Scientist: The target is a carboxymuconolactone decarboxylase-like domain-containing protein: MESLKEISPDFARYLIEFPFGDIYARPGLDLRQREIATIAALTALGNARPQLEVHIAAGLNVGLSQQEIIEIVMQMAVYAGFPAAINGLNAAKTVFDRHPTS

The starting nanobody, numbered sequentially along its chain, is: QVQLVESGGGSVQAGGSLRLSCVASGDIGYIQVLGWFRQAPGKEREGVAALLTLYGKTYYADSVKGRFTVSLDNAKNTVYLQMNSLKPEDTALYYCAAGKRVTGGPLQPEKYDYWGQGTQVTVSA

Here is the predicted structure of the unmutated complex.
């Protein structure tokens, strides 16, 4: 988030460099696959809606369809319960309303 | 193993516009940053514009802000650099570059893993 650079430039840098400089840059999973895993994890956590919305949008940007994102979130009802999945679907709808296709 | 091919360079008078294109192919699903760089004779390569693929966030050198726009067409795997209000100082060989990781310096050339061969832009007074 841009606002974190104002409060802590070092933390904003770490937030970019470890996930995207190190973890996402590893071979084995491409960005589409990385976003599938990230969306699932954030949905299941159930308390990170702003980050979930960011990663749903990032997923669309790297080629996930809206239907694929719905399937990812719905699957989390099995492991994290219906409340987490409902919250995840509502987050997805918010993002989809800003990205009317795909 | 990413290949980058630039096109769209040419000669134009000051005040004119050009649009550069860069088509990416290969293992492009791993690319997190796309950048445009330029190098004038006798100078070091400098960053011009960059785009983060996950967020769509863009970065520009101070010398081109307001005149140049970087964009990405995911369907065509093509990154563009729209260059408006061109100046003789913009004359350079322009390179497309791609990186697998995001760092704090998206306009720093050492952060990029793959490079195109370049396309010449010449702006006459």
């Amino acid at each position: 988030m841009e606002s974190l650079k104002e409060i802590s430039p070092d933390f904003a840098r770490y937030l970019i460099e470890f996930p995207f400089g190190d973890i996402y840059a590893r071979p084995g999973l491409d960005l589409r696959q990385r976003e599938i895993a990230t969306i699932a994890a954030l949905t299941a956590l159930g308390n990170a809606r702003p980050q979930l919305e960011v990663h749903i949008a990032a997923g669309l940007n790297v080629g996930l369809s809206q239907q694929e994102i719905i399937e990812i979130v719905m699957q989390m009802a099995v492991y994290a319960g219906f409340p987490a999945a409902i919250n995840g679907l509502n987050a997805a709808k918010t993002v989809f309303d800003r990205h009317p296709t795909s | 193993q990413v290949q980058l091919v630039e096109s769209g360079g040419g000669s134009v008078q000051a005040g004119g516009s050009l649009r550069l294109s860069c088509v990416a192919s290969g293992d492009i699903g791993y690319i997190q940053v796309l950048g445009w760089f330029r190098q004038a004779p006798g100078k070091e390569r400098e960053g011009v514009a960059a785009l983060l693929t996950l967020y769509g966030k863009t970065y520009y050198a101070d010398s081109v802000k307001g005149r140049f726009t970087v964009s990405l067409d995911n369907a065509k795997n093509t990154v563009y650099l729209q260059m408006n209000s061109l100046k003789p100082e913009d004359t350079a060989l322009y390179y497309c570059a791609a990186g697998k990781r995001v760092t704090g310096g998206p306009l720093q050339p050492e952060k990029y893993d793959y490079w195109g061969q370049g396309t010449q832009v010449t702006v006459s007074a």

Where does it sit?

Colleague: The structures and binding effects here are all predictions, not measurements. The site is mostly helical, with a loop around target residues 25 to 30. The nanobody's CDR1 lies along that loop, CDR2 meets the target's Phe20, Tyr24, Val54, Ala58 and Val62, and CDR3 covers the stretch from Ile16 to Ala25. Framework Asn74 hydrogen-bonds to the backbone of target Asn61.

Scientist: What is the expected outcome of Thr53Val/Val102Leu?

Colleague: Likely comparable to the start, which stays the best design so far. Position 53 in CDR2 only grazes the target with either side chain. In CDR3, Leu102 rests on target Ile16 and Phe20 as valine does, but lacks its backbone hydrogen bond to Phe20.

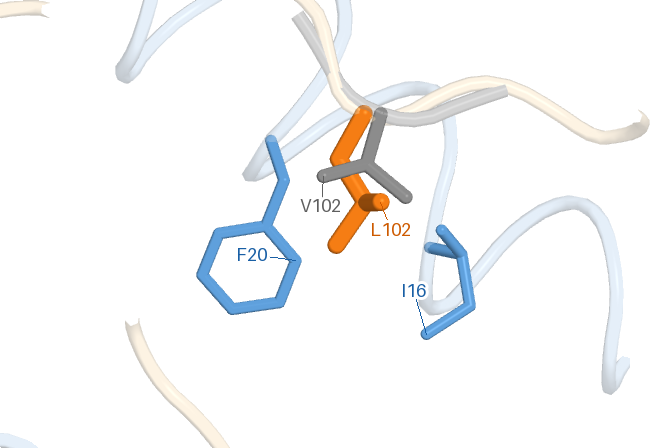
Val102Leu beside target Ile16 and Phe20, with the old side chain gray, the new one orange and target residues blue. Throughout, dashed lines are the polar contacts of just the one model drawn; the description keeps to bonds found in a majority of the models.

Scientist: Does binding get worse or better with Ile31Pro?

Colleague: Far worse, most likely. Ile31 in CDR1 only brushes target Leu31, yet the mutant has no reliable docked position. Proline restricts the backbone and removes an amide hydrogen, so it may distort the loop.

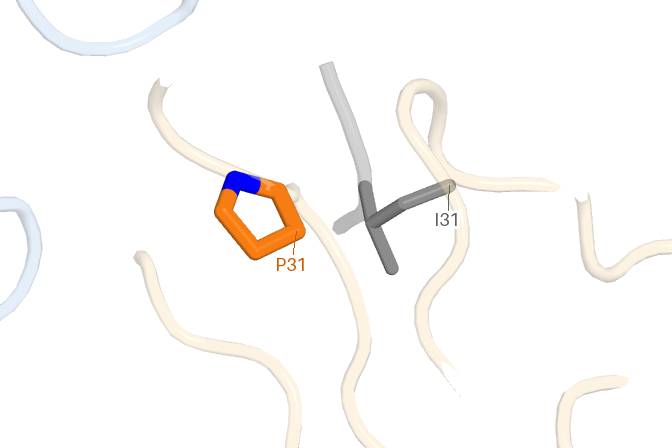
Ile31Pro, with no target residue near enough to draw.

Scientist: In what direction, if any, would Gln32Ser move binding?

Colleague: Downward, by prediction. Gln32 in CDR1 hydrogen-bonds to the backbone of target Phe20 and lies against Phe20 and Leu31. Serine is probably too short to do the same, and the complex becomes uncertain.

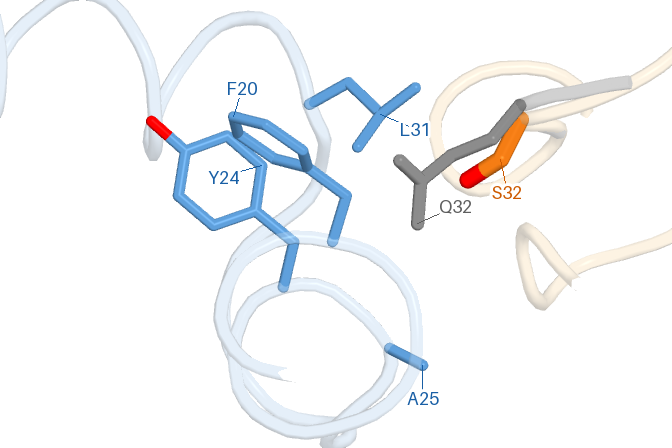
Gln32Ser with target Phe20, Tyr24, Ala25 and Leu31.

Scientist: What is expected of Leu54Trp/Arg101Trp?

Colleague: Binding is likely much impaired, with no dependable placement. Leu54 in CDR2 nestles among target Phe20, Tyr24, Glu35, Ala58 and Val62, where tryptophan may not fit. Arg101 in CDR3 hydrogen-bonds to target Gly21 and forms a salt bridge with Asp22, which needs a positive charge. Either mutation could be responsible.

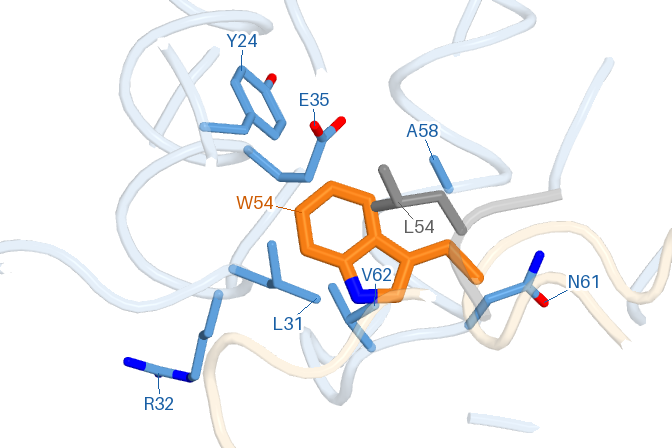
Leu54Trp laid onto the earlier design's pose, among target Tyr24, Leu31, Arg32, Glu35, Ala58, Asn61 and Val62.

Scientist: Is Ile31Gly/Val102Thr worse or better?

Colleague: Much worse, most likely, and its position on the target is unclear. Glycine may loosen CDR1, while threonine puts a hydroxyl where valine meets the target's nonpolar Ile16 and Phe20. The two effects can't be separated.

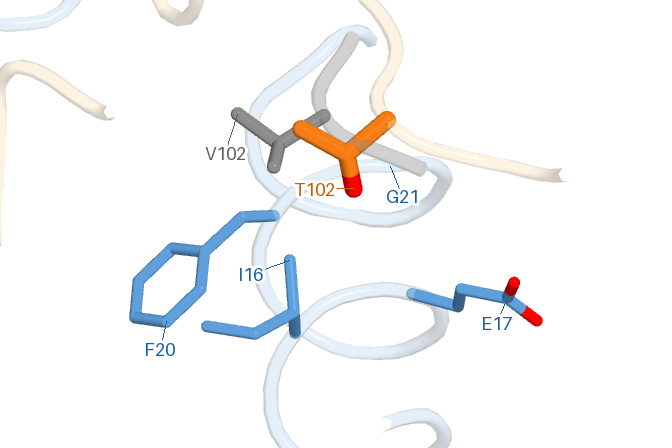
Val102Thr with target Ile16, Glu17, Phe20 and Gly21.

Scientist: Which way would Gln32Leu/Arg101Glu move binding?

Colleague: Sharply downward in the prediction, with no trustworthy complex. Leucine's side chain cannot make glutamine's hydrogen bond to target Phe20, and glutamate would bring a negative charge toward target Asp22. Both plausibly hurt.

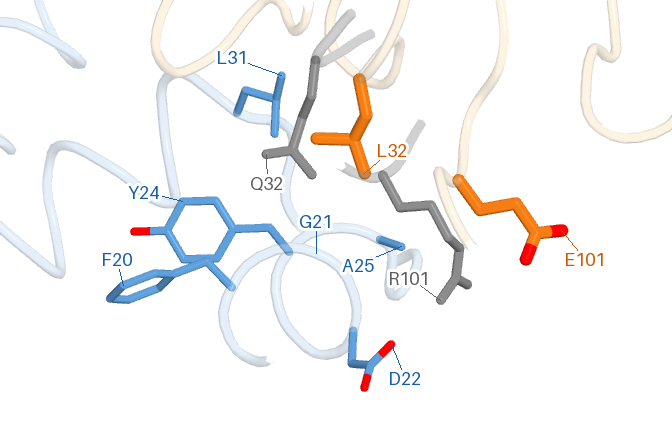
Gln32Leu/Arg101Glu with target Phe20, Gly21, Asp22, Tyr24, Ala25 and Leu31.

Scientist: Give me the expected outcome of Arg101Leu/Val102Tyr.

Colleague: Likely weaker than the start. Leu101 still touches target Gly21 but gives up the hydrogen bond, the Asp22 salt bridge and the Ala25 contact. Tyr102 merely skims Ile16 and leaves Phe20, suggesting that its ring suits this spot poorly.

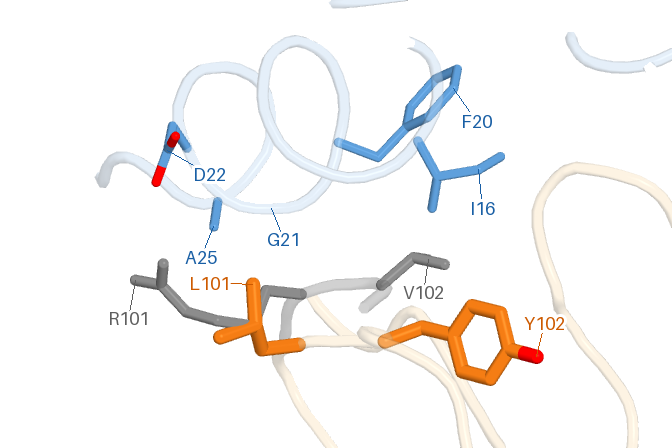
Arg101Leu/Val102Tyr with target Ile16, Phe20, Gly21, Asp22 and Ala25.

Scientist: Does Leu52Thr/Tyr55Phe make binding worse or better?

Colleague: Better, most likely, and this becomes the best design so far. Both lie in CDR2, where position 52 has no stable target contact either way. Phe55 keeps tyrosine's contacts with target Phe20 and Val54 and adds His55 and Ala58, though the binder's Val102 loses its backbone bond to Phe20. Dropping the hydroxyl may let the ring settle into this largely nonpolar patch, but Thr52 could contribute indirectly.

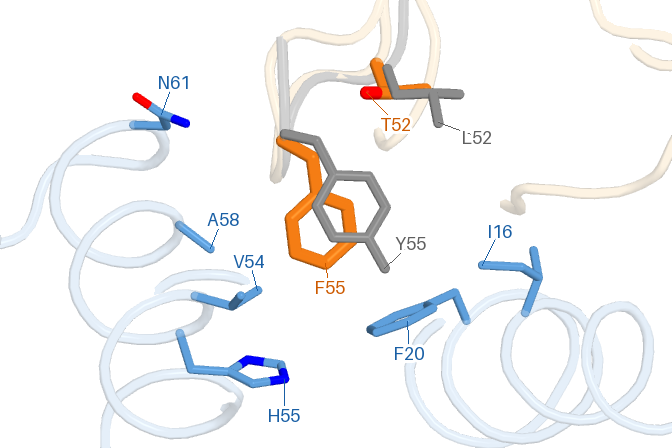
Leu52Thr/Tyr55Phe with target Ile16, Phe20, Val54, His55, Ala58 and Asn61.

Scientist: From there, where would Gly29Ser/Leu54Val take binding?

Colleague: Downward, as modelled. Ser29 in CDR1 keeps the backbone bond to target Leu31 and adds contact with Asp30. The binder's Val54 retains target Leu31, Val62 and the backbone bond to Asn61, but no longer reaches Phe20, Tyr24, Glu35 or Ala58. An underfilled pocket seems the likelier cause, though neither mutation is seen alone.

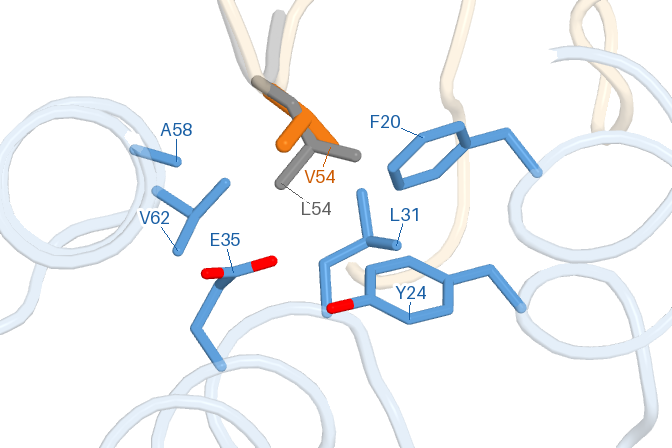
Leu54Val with target Phe20, Tyr24, Leu31, Glu35, Ala58 and Val62.

Scientist: What is the expected result of Phe55Asn?

Colleague: Likely impaired relative to the best design so far. The ring's contacts with target Phe20, Val54, His55 and Ala58 vanish, and asparagine only grazes Asn61. This patch appears to need a large nonpolar partner.

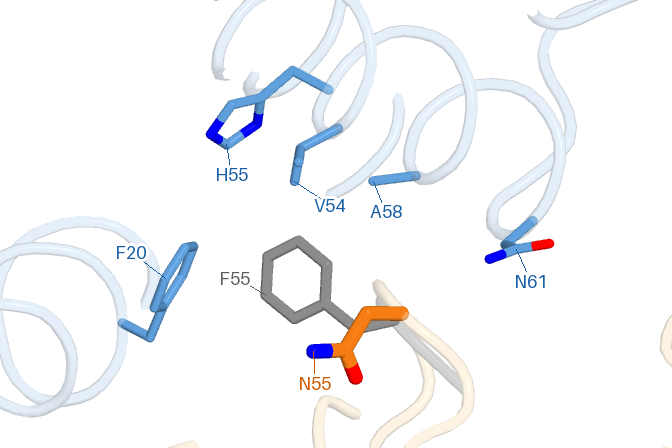
Phe55Asn with target Phe20, Val54, His55, Ala58 and Asn61.

Scientist: Is binding worse or better with Gln32Leu/Arg101Ser?

Colleague: Worse, most likely. Leu32 leans on target Tyr24 and Leu31 but loses Phe20, hydrogen bond included. Ser101 still hydrogen-bonds to target Gly21 without nestling against it, and neighboring Val102 comes off Ile16. Both loops seem to loosen their hold.

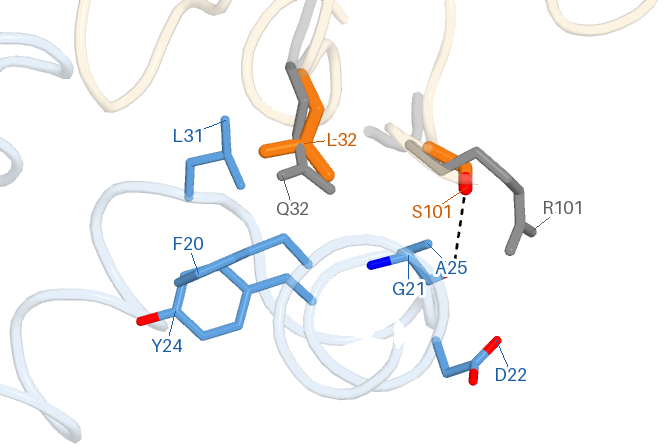
Gln32Leu/Arg101Ser with target Phe20, Gly21, Asp22, Tyr24, Ala25 and Leu31.

Scientist: In what direction would Val102Leu alone move binding?

Colleague: Upward, by prediction, giving a new best design so far. Leucine keeps target Ile16 and Phe20 and gains a backbone hydrogen bond with Gly21. Its longer side chain may fit that surface better. The earlier tie includes Thr53Val and a different CDR2, and the contacts don't settle why the outcomes differ.

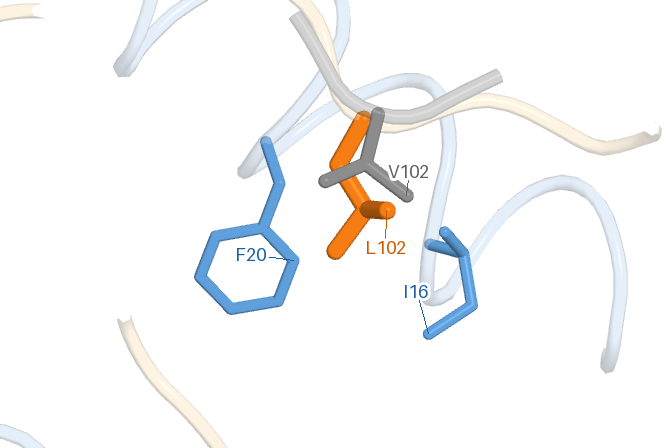
Val102Leu against target Ile16 and Phe20.

Scientist: What outcome is expected for Arg101Asn?

Colleague: Binding is likely impaired. Asparagine preserves the hydrogen bond to target Gly21 and the contacts with Gly21 and Ala25, but the Asp22 salt bridge goes. Next door, Leu102 loses Ile16 and its bond to Gly21. Arginine's charge and reach probably help seat this part of CDR3.

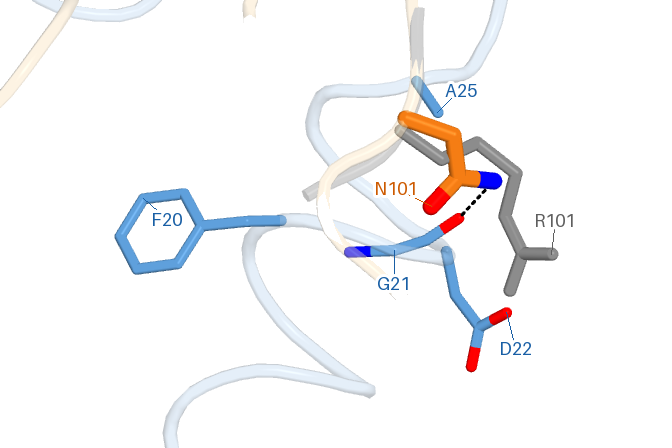
Arg101Asn with target Phe20, Gly21, Asp22 and Ala25.

Scientist: Does Gly99Ala/Gly104Val leave binding worse or better?

Colleague: Better, most likely, so both mutations carry forward. Gly104 hardly reaches target Glu17, whereas valine lies against Arg13, Ile16 and Glu17 and hydrogen-bonds to Glu17 through its backbone. That extends CDR3 along the helix, a plausible source of the gain. Position 99 has no lasting target contact either way, but alanine might stiffen the loop, so the credit stays open.

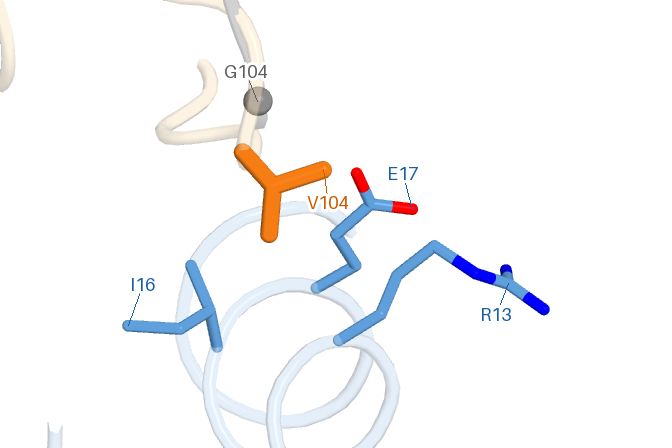
Gly104Val with target Arg13, Ile16 and Glu17.

Scientist: Which way, if any, would Lys57Thr move binding?

Colleague: It is predicted to stay about where it is, so Lys57 remains. This CDR2 lysine only brushes target Glu2, and threonine makes no stable contact. A glancing encounter between opposite charges apparently adds little.

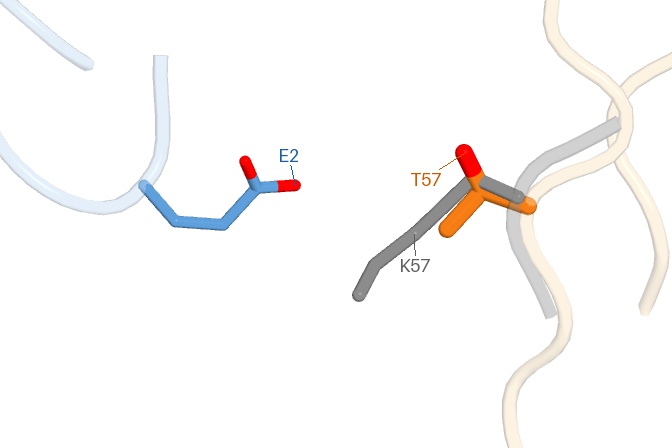
Lys57Thr near target Glu2.

Scientist: Give me the expected outcome of Gly29Met/Phe55Ile.

Colleague: Likely weaker than the best design so far. Met29 keeps the backbone bond to target Leu31 and adds Asp30, Arg32 and Val62. But Ile55 only skims target Val54 and Asn61, giving up the ring's hold on Phe20 and Ala58, and the binder's Leu54 loses Val62. Being nonpolar may not suffice at 55, although methionine could share the blame.

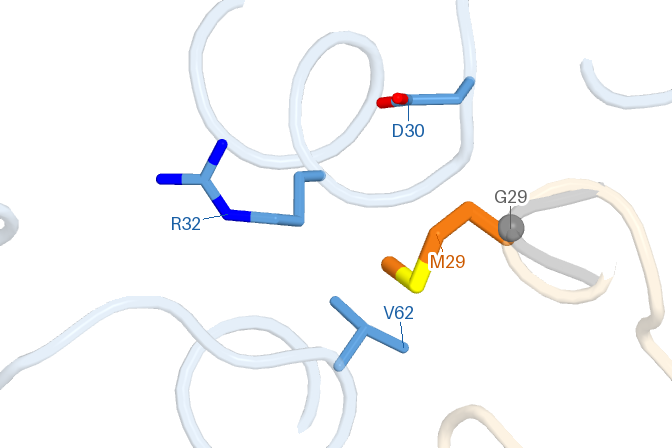
Gly29Met with target Asp30, Arg32 and Val62.

Scientist: Is Thr53Val by itself worse or better?

Colleague: Most likely neither, and it is not kept. Threonine lightly touches target Leu31, Asn61 and Val62, and the similarly shaped valine just the last two. The hydroxyl seems unimportant here.

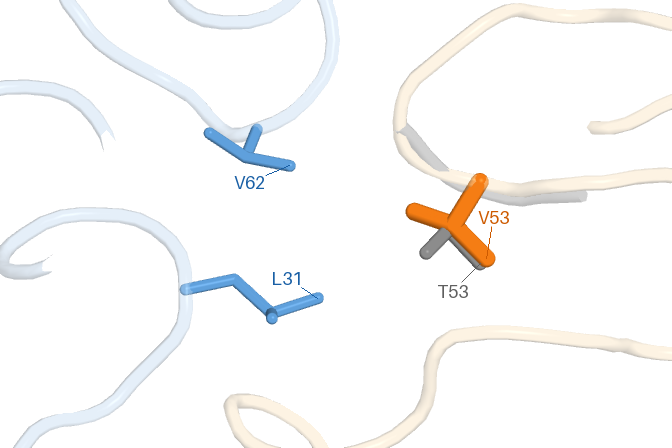
Thr53Val near target Leu31 and Val62.

Scientist: In what direction would the reversion Leu102Val move binding?

Colleague: Downward, as computed, so leucine stays. Valine still meets target Ile16 and Phe20 and even regains the backbone bond to Phe20, while the binder's Lys57 forms a salt bridge with target Glu2. These contacts don't explain the drop, but it agrees with the earlier preference for leucine.

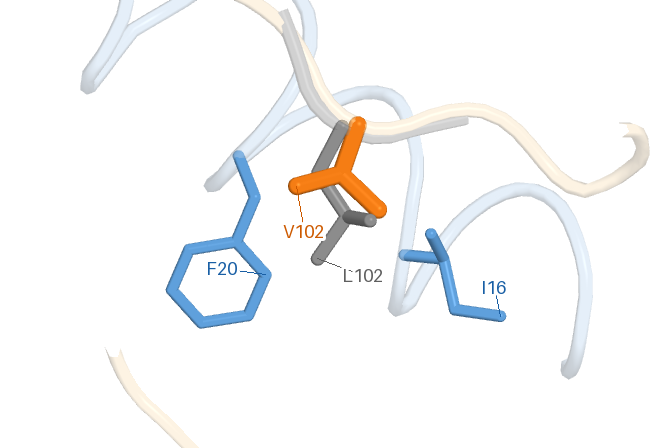
Leu102Val against target Ile16 and Phe20.

Scientist: What is expected of Thr53Val/Lys57Thr together?

Colleague: Likely comparable to the best design so far, which stands. Val53 grazes target Asn61 and Val62, and Thr57 drops the faint Glu2 contact, just as each does separately.

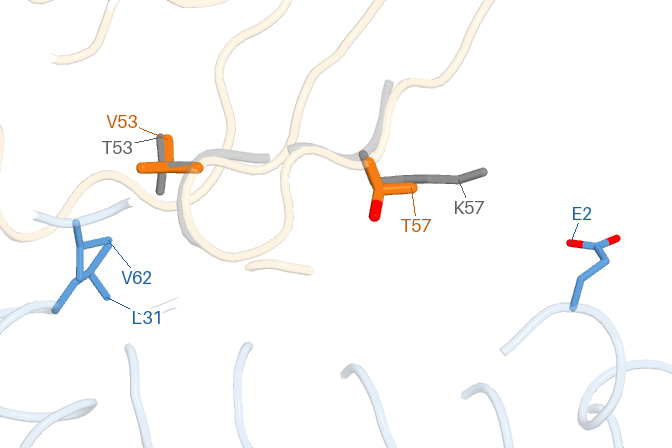
Thr53Val/Lys57Thr with target Glu2, Leu31 and Val62.

Scientist: Which design is best overall?

Colleague: The one carrying Leu52Thr/Tyr55Phe/Gly99Ala/Val102Leu/Gly104Val. It is predicted to bind far better than the start, with a confidently modelled interface. Its sequence is: QVQLVESGGGSVQAGGSLRLSCVASGDIGYIQVLGWFRQAPGKEREGVAALTTLFGKTYYADSVKGRFTVSLDNAKNTVYLQMNSLKPEDTALYYCAAAKRLTVGPLQPEKYDYWGQGTQVTVSA

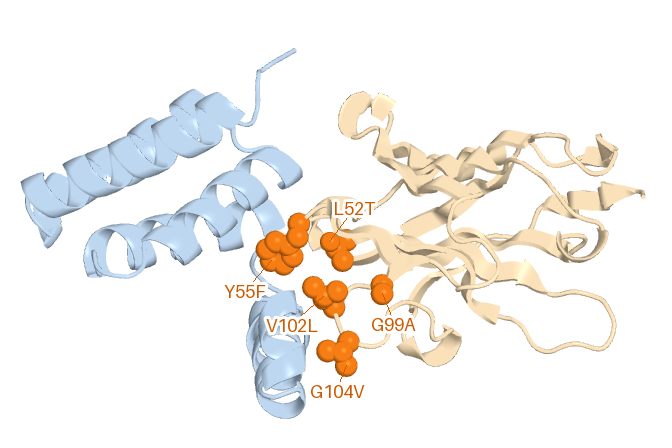
The whole final complex, target pale blue and binder pale orange, with side chains that differ from the start as orange spheres.

Scientist: So what does this target want from a binder?

Colleague: The predictions favor surrounding the target's Phe20. On the binder, that means a medium-sized aliphatic Leu54 in the pocket by target Tyr24 and Val62, an aromatic Phe55 over target Val54 and Ala58, and Leu102 against target Ile16. Polar anchors complete the fit: Gln32 reaches the backbone of target Phe20, and the long, positive Arg101 pairs with target Gly21 and Asp22. Val104 extends the interface toward target Arg13 and Glu17, though its predicted benefit comes together with Ala99, as Phe55's does with Thr52. Binder positions 53 and 57 tolerate the swaps tried.

The predictions argue against proline at binder position 31, serine at 32, asparagine at 55 or 101, and going back to valine at 102. With less certainty, because they come in pairs, they also disfavor glycine at 31, leucine at 32, valine or tryptophan at 54, isoleucine at 55, an acidic or nonpolar residue at 101, and threonine or tyrosine at 102.